# Minibinder mutations against a DUF3284 domain-containing protein

The target is a DUF3284 domain-containing protein from Bacillota.

Target sequence: MLLEDGKMVEVSETLNVSASDFFDAIIESVVYDACQATGKNIRKSHLKKGFSYSKKIKNSFGKKENSRVVIQEFEAPSIYKVKFEGSTGYDIMTYKIESLEDEKITVRYSEDFISEFTVEGKSSKMMEKLNNKRAQRRAKKLLKNIEAYIQNKQNTEDIQEEVEQ

Starting binder: PSIEELYELFYPFFSRPLPGIEVDLEPVEEEDGLALLLIITVAPDDEDNKEYVEELYEMIKEQGFKAEMEEYPGEKIRYIIHIRK

Predicted starting complex, target first:
């Protein structure tokens, strides 16, 4: 049975940060996740296309299942693409970052789910629609939270410099 | 649509990870026939998942089921959706 393309979740946001700062924030998160999942000393310099690690992910009933994380594209500061392989399919998350100005970017974030099995029916399509709507809201919030994190870090650094003078 | 069909829809769907959501799904025999308890637990500050629960509740009613939802506050919010034909 050929894999069927999953539902796409796509969000585009304009953010008031630099592309480099946004990409670095993603990479900090990936390093943290990889270290937590493996117990190893993973550094930013280890991340590149093809880098992979395993982690356990709970399903909604609370059952832990193995997942393999594989970086598919890694082009700082513009593209980060990662695959999460599960037992019945995989998810692909993609960040595409374009600079509009020095501290202004457009980020396109997407998620694609590809299943080994096809589920048909009107009720299944309604559940997928609800899930995609939820995922879209969470993705928009994620992008804005990354923006806020970067801006807060810069404000803290500015305050520290003023106090030291 | 029947309660059995709703169970068969929900079970494989919630067998996947949905970040921030924990689920229990319990068929219950009642005087009026089979019912379904859908129990969803979310963090109290997770507005997106709280909205999702409300949307799911409305979708269940739109499918023609009689459904009632109760909210139990705590360290995490527990929603209990009681679904009948």
């Amino acid at each position: 049975m050929l894999l069927e393309d999953g539902k796409m979740v796509e969000v585009s946001e304009t953010l008031n940060v630099s592309a480099s700062d946004f990409f670095d924030a993603i990479i900090e998160s990936v390093v943290y996740d990889a270290c937590q999942a493996t117990g190893k000393n993973i550094r930013k310099s280890h991340l590149k296309k093809g880098f992979s690690y395993s982690k356990k992910i709970k399903n909604s009933f609370g059952k832990k299942e193995n997942s393999r994380v594989v970086i598919q594209e890694f082009e700082a500061p513009s593209i980060y693409k990662v695959k999460f392989e599960g037992s019945t399919g995989y998810d692909i998350m993609t960040y595409k970052i374009e600079s509009l100005e020095d501290e202004k970017i457009t980020v396109r974030y997407s998620e694609d789910f590809i299943s080994e099995f096809t589920v048909e029916g009107k009720s299944s399509k309604m559940m997928e629609k609800l899930n995609n709507k939820r995922a879209q809201r969470r993705a928009k919030k994620l992008l804005k939270n990354i923006e806020a994190y970067i801006q807060n870090k810069q404000n803290t650094e500015d305050i520290q410099e003023e106090v030291e003078q | 649509p029947s309660i059995e069909e709703l169970y068969e829809l929900f079970y494989p769907f919630f067998s996947r990870p949905l970040p921030g959501i924990e689920v229990d799904l319990e068929p219950v025999e009642e005087e009026d026939g089979l019912a379904l308890l859908l129990i969803i637990t979310v963090a109290p500050d997770d507005e997106d998942n709280k909205e999702y629960v409300e949307e799911l509740y409305e979708m269940i009613k739109e499918q023609g089921f009689k459904a009632e939802m109760e909210e139990y506050p705590g360290e995490k919010i527990r929603y209990i959706i009681h679904i009948r034909k």

All structures and binding effects here are computed rather than measured, and may be mistaken.

## L18R

Binder L18 sits in a loop and hydrogen-bonds to target S60 through its backbone. With arginine here, predicted affinity is lower than for the starting design. R18 keeps the bond and also rests against S60, so the contacts do not explain the loss.

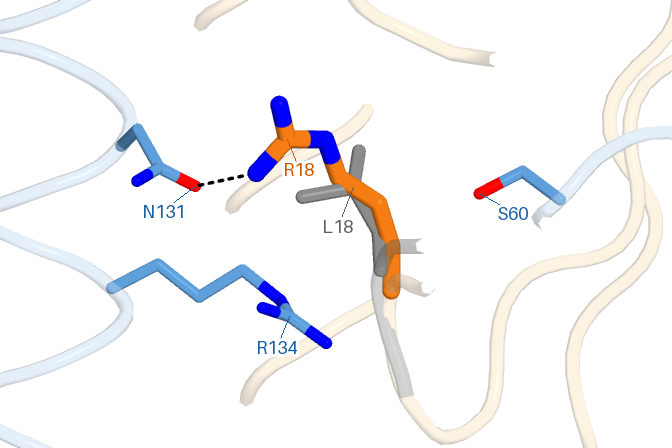
L18R near target S60, N131 and R134, with the old side chain gray, the new one orange and target residues blue. These views use one predicted model apiece and draw its polar contacts as dashes; only those that persist from model to model count as bonds in the text.

## E55D

E55, on the binder's second helix, touches target L130 and forms salt bridges with K133 and R137. Shortening it to aspartate leaves predicted affinity about the same. D55 keeps L130 and K133 but no longer reaches R137. A new bridge from binder E51 to K133 may compensate.

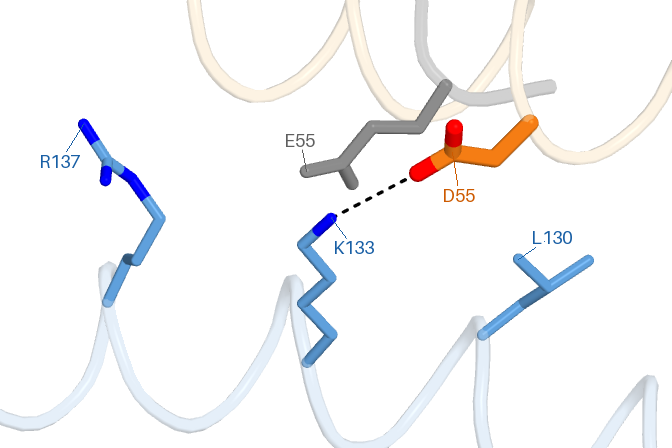
E55D beside target L130, K133 and R137.

## V23K

V23, on the binder's first strand, pairs its backbone with that of target S60 and lies against S60 and F61. Lysine is predicted to diminish binding greatly. The variant cannot be placed reliably on the target, plausibly because a long, charged side chain fits poorly beside the F61 ring.

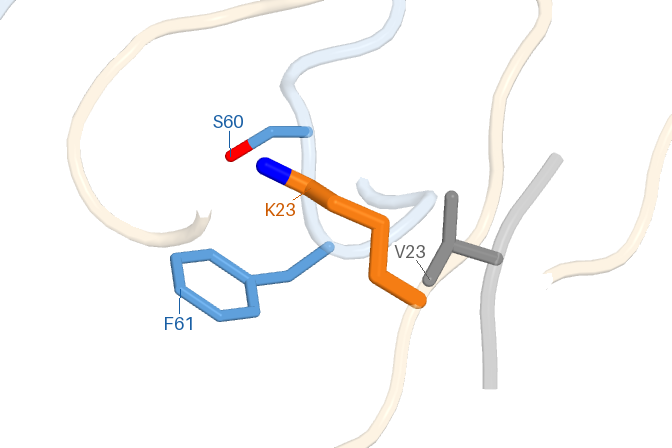
V23K with target S60 and F61.

## E51K

Binder E51, in the second helix, lies along target R137 and forms a salt bridge with it. Reversing the charge hardly changes predicted affinity. K51 still touches R137 despite their like charges, which suggests that this bridge contributes little.

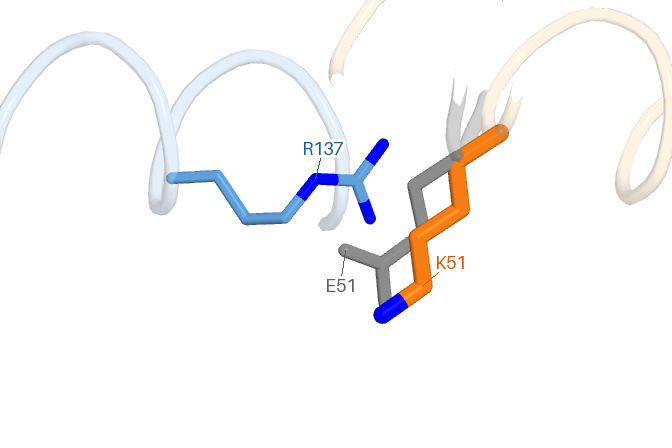
E51K next to target R137.

## F14D

In the binder's first helix, F14 contacts target S60 and F61 and shares a backbone hydrogen bond with S60. Predicted affinity decreases sharply with aspartate, and no dependable binding mode emerges. The likely cost is replacing an aromatic contact with a charge that prefers water.

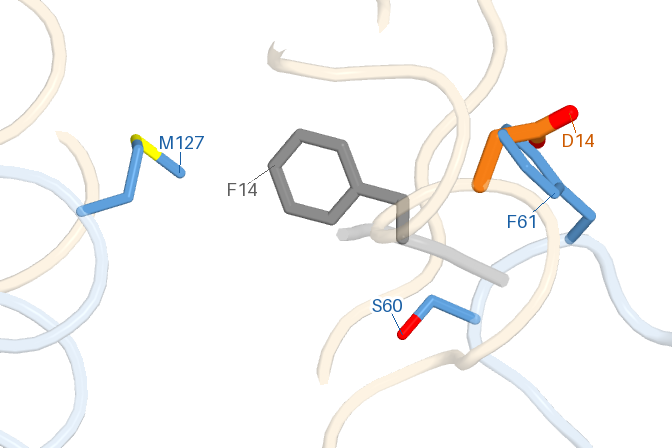
F14D, laid onto the earlier design's pose, with target S60, F61 and M127.

## D46Y

The binder's loop residue D46 makes a salt bridge with target R138. The tyrosine variant has lower predicted affinity. Y46 only grazes R138, and new contacts from binder L9 to target V119 and binder P19 to R138 apparently cannot replace the charge pair.

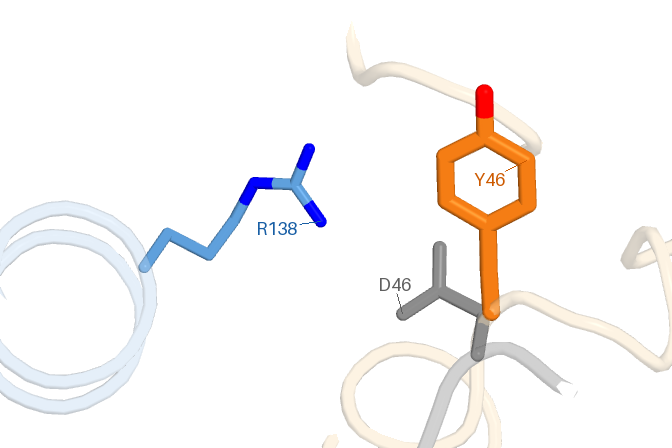
D46Y beside target R138.

## D48E/E55Y/Q63I

All three mutations fall in the binder's second helix. D48 bridges to target K141, E55 bridges to K133 and R137, and Q63 skims S123 and M126. Together they make predicted affinity much lower and leave the binder's placement uncertain. Losing the acid at position 55 could matter, but its effect is not isolated.

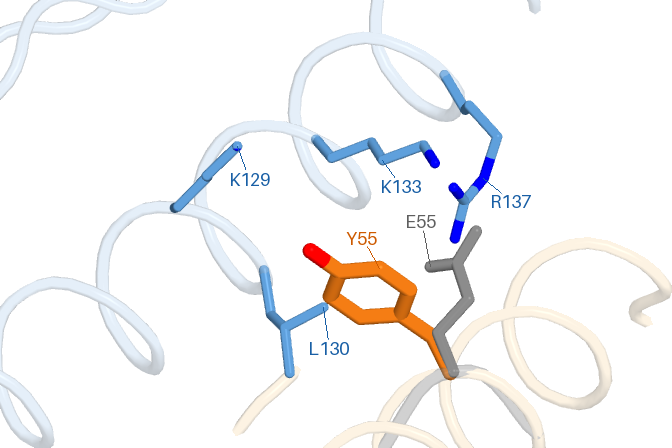
E55Y, overlaid on the earlier design's pose, with target K129, L130, K133 and R137.

## L25A/D48M/Y52F

L25 in the binder's first strand touches target F61. In the second helix, D48 meets target R138 and K141, while Y52 lies against L130 and R134. This variant is predicted to diminish binding severely and yields no reliable complex. It removes nonpolar bulk, a charge and a hydroxyl at once, and any of these losses might contribute.

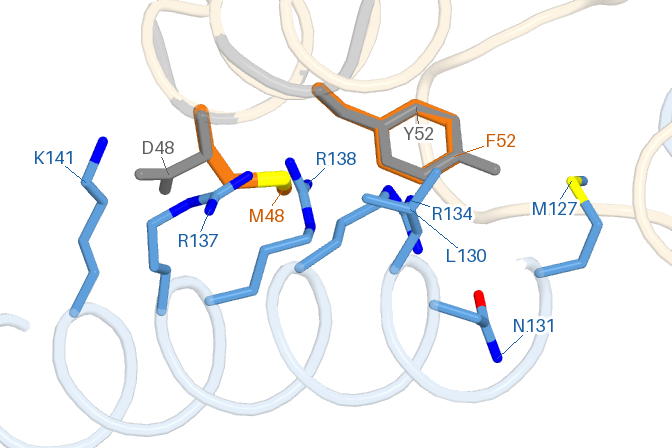
D48M/Y52F, laid onto the earlier design's pose, with target residues including L130, R134, R138 and K141.

## F14Q/E51H/Y52D

Binder F14 contacts target S60 and F61, E51 pairs with target R137, and Y52 covers target L130 and R134. Predicted affinity decreases steeply, with no trustworthy pose to inspect. Replacing two aromatic rings with polar groups seems a likelier cause than changing position 51, which tolerates lysine.

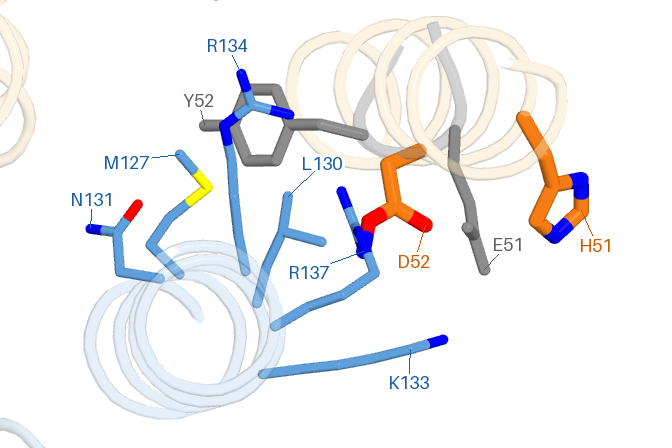
E51H/Y52D among target residues including L130, R134 and R137.

## P19E

P19, in the loop after the binder's first helix, hydrogen-bonds through its backbone to target R134. Glutamate here is predicted to boost binding. E19 retains that bond and adds a salt bridge to target R138, probably benefiting from the positive charge along this face of the target helix. P19E is carried forward, and this variant replaces the starting design as the best design so far.

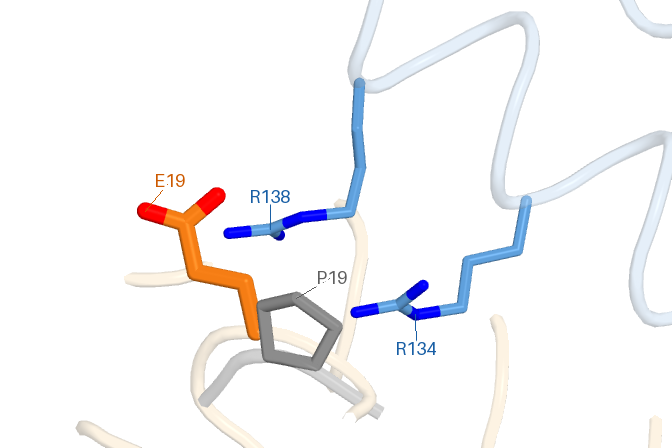
P19E with target R134 and R138.

## R16G/L18F/E51M

Binder loop residue R16 hydrogen-bonds to target S60, touches F113 and now also bridges to D91. Binder L18 bonds to S60 too, and E51 pairs with target R137. Predicted affinity is far lower than for the best design so far.

G16 keeps only a backbone bond to S60, F18 leans on S60 and R134 without the old hydrogen bond, and M51 stays against R137. Binder F14 also loses its bond to S60, and E19 its bridge to target R138. A flexible glycine and a bulky ring may together unsettle the loop.

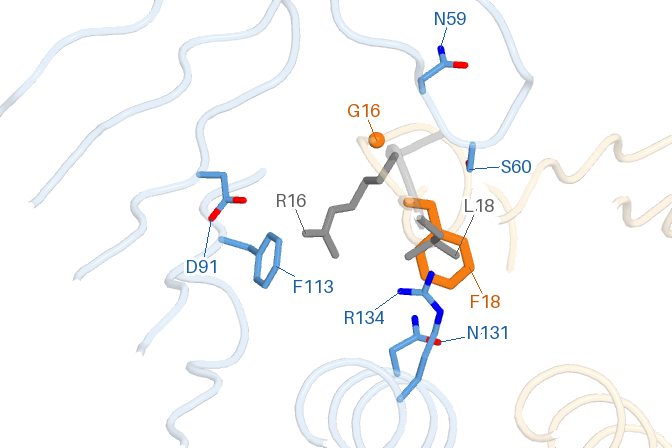
R16G/L18F with target residues including S60, D91, F113 and R134.

## Y11W

Y11, on the binder's first helix, touches target F61. Predicted affinity is essentially unchanged with tryptophan. The larger ring meets the same partner and seems to add nothing, so Y11 stays.

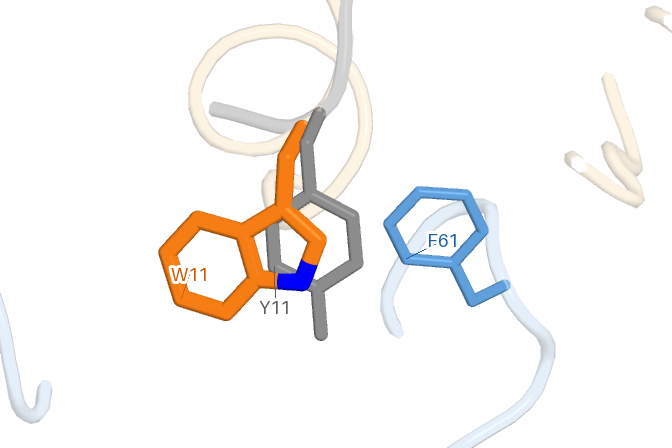
Y11W against target F61.

## F10A/E22D/R78K

In the binder, first-helix F10 contacts target M127, first-strand E22 brushes target S60, and fourth-strand R78 has no lasting partner on the target. The combination brings a large decrease in predicted affinity.

D22 gains a salt bridge with target K58, but neither A10 nor K78 holds a contact. The binder shifts, taking its L9 off target S123 and S124 and its Y11 off F61. Removing the F10 ring may drive this, though that mutation is not tested alone.

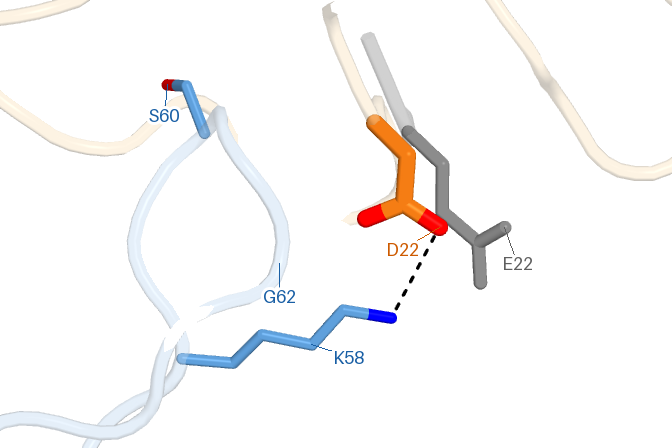
E22D near target K58, S60 and G62.

## F13V/E51L/M59F

In the best design so far, first-helix F13 touches target M127 and E128. On the binder's second helix, E51 bridges to target R137 and M59 touches target M126. Predicted affinity increases with these mutations, and all three are carried forward.

V13 keeps M127, L51 lies along R137 without the bridge, and F59 spreads across target M126, M127 and L130. Fuller coverage of that hydrophobic patch is a plausible reason, but no single mutation can be credited.

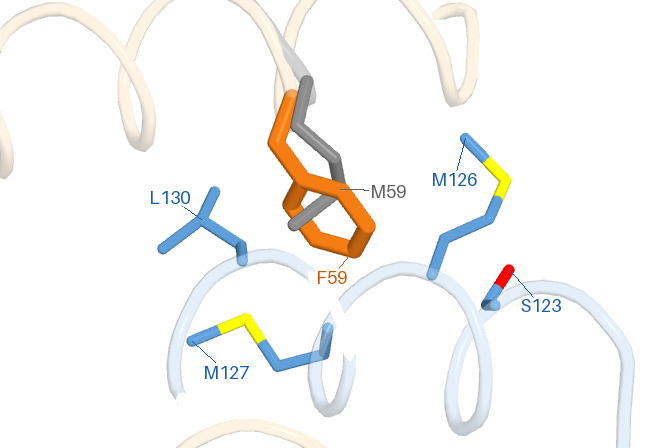
M59F with target S123, M126, M127 and L130.

## P17R/N49D/H82R

Binder loop residue P17 rests on target I57 and N59, second-helix N49 hydrogen-bonds to target R134 and R138, and fourth-strand H82 makes no persistent contact. Against the new best design so far, predicted affinity is lower.

R17 keeps only I57, D49 forms salt bridges with both arginines, and R82 remains unengaged. Binder R16 loses its backbone pairing with target S60 and its bridge to D91, so disruption of the loop may outweigh the added charge pairs.

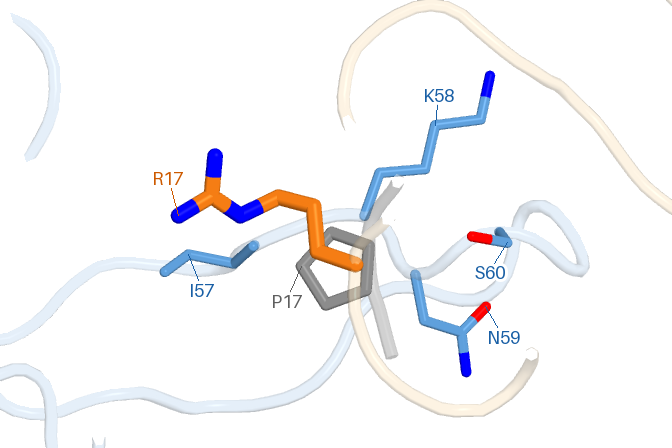
P17R beside target I57, K58, N59 and S60.

## F14M

Binder F14 still lies against target S60 and F61, with its backbone bonded to S60. Methionine is predicted to diminish binding. M14 preserves the bond and the F61 contact but no longer sits snugly on S60, while binder E22 gains a bridge to target K58. A flexible nonpolar chain seems only a partial substitute for the ring, though a better one than aspartate.

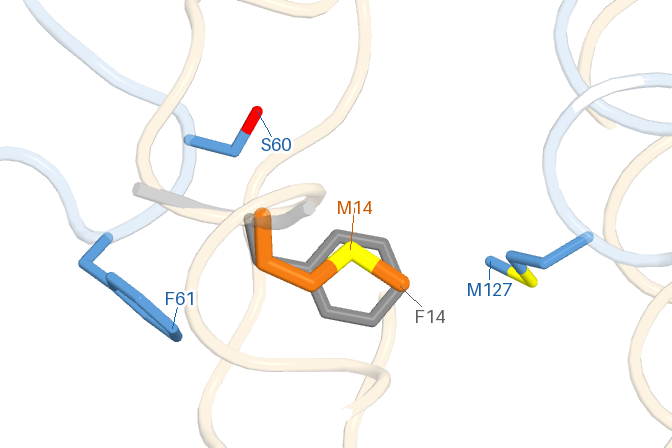
F14M with target S60, F61 and M127.

## L9I/F10L/P17R

On the binder's first helix, L9 touches target S123 and S124 and F10 touches target M127. Binder P17 meets target I57 and N59. Predicted affinity stays about level, and the mutations are not kept.

I9 contacts S123 and M127, L10 retains M127, and R17 lies along target I57 and K58, although binder R16 loses its bridge to D91. Leucine may preserve enough nonpolar contact at position 10, where alanine makes none.

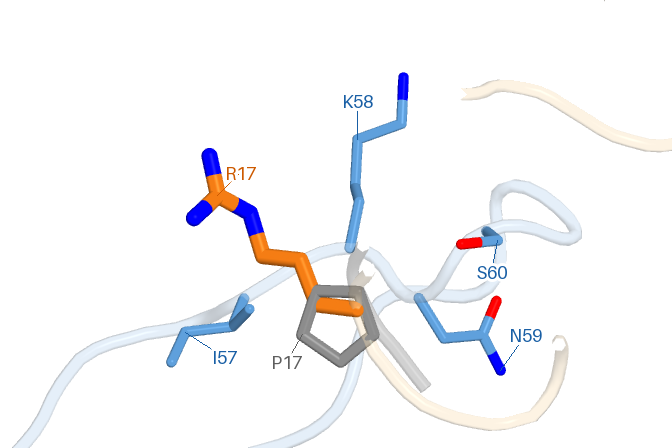
P17R with target I57, K58, N59 and S60.

## E22N

E22, in the binder's first strand, makes only glancing contact with target S60. Asparagine has no appreciable effect on predicted affinity and is not adopted. N22 is just as peripheral, which probably explains why removing the charge matters little.

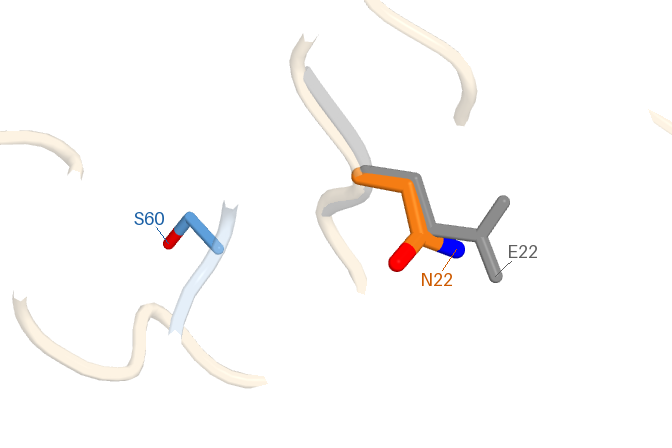
E22N near target S60.

## F13V/P19E/E51L/M59F

The best design overall combines P19E with F13V/E51L/M59F. Its predicted affinity is much higher than that of the starting design, and its interface is modelled with confidence.

Final binder: PSIEELYELFYPVFSRPLEGIEVDLEPVEEEDGLALLLIITVAPDDEDNKLYVEELYEFIKEQGFKAEMEEYPGEKIRYIIHIRK

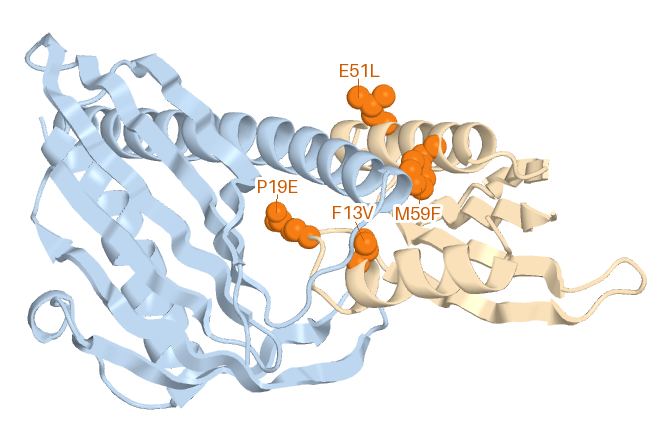
The final complex, with the target pale blue, the binder pale orange and side chains that differ from the start as orange spheres.

## What the predictions favor

At the target's S60 and F61 loop, the predictions favor backbone hydrogen bonds from binder positions 14, 16, 18 and 23, supported by phenylalanine at 14 and nonpolar valine at 23. Avoid charge at those two sites, where F14D and V23K are the costliest single mutations. Variants that alter binder R16 or L18 also fare worse.

Target M126, M127 and L130 appear to want hydrophobic cover, supplied by binder F10, V13, Y52, L56 and F59. Some nonpolar exchanges are tolerated, whereas the combinations containing alanine at 10 or replacing Y52 have much lower predicted affinity.

Along the target's basic helix, the clearest preference is for acids at binder positions 19 and 46, both paired with target R138. Binder D48 and E55 add bridges to target K141, K133 and R137, though their individual value is less certain, and position 51 needs no acid. The predictions favor extra salt bridges where the backbone bonds to S60 and the hydrophobic contacts stay intact.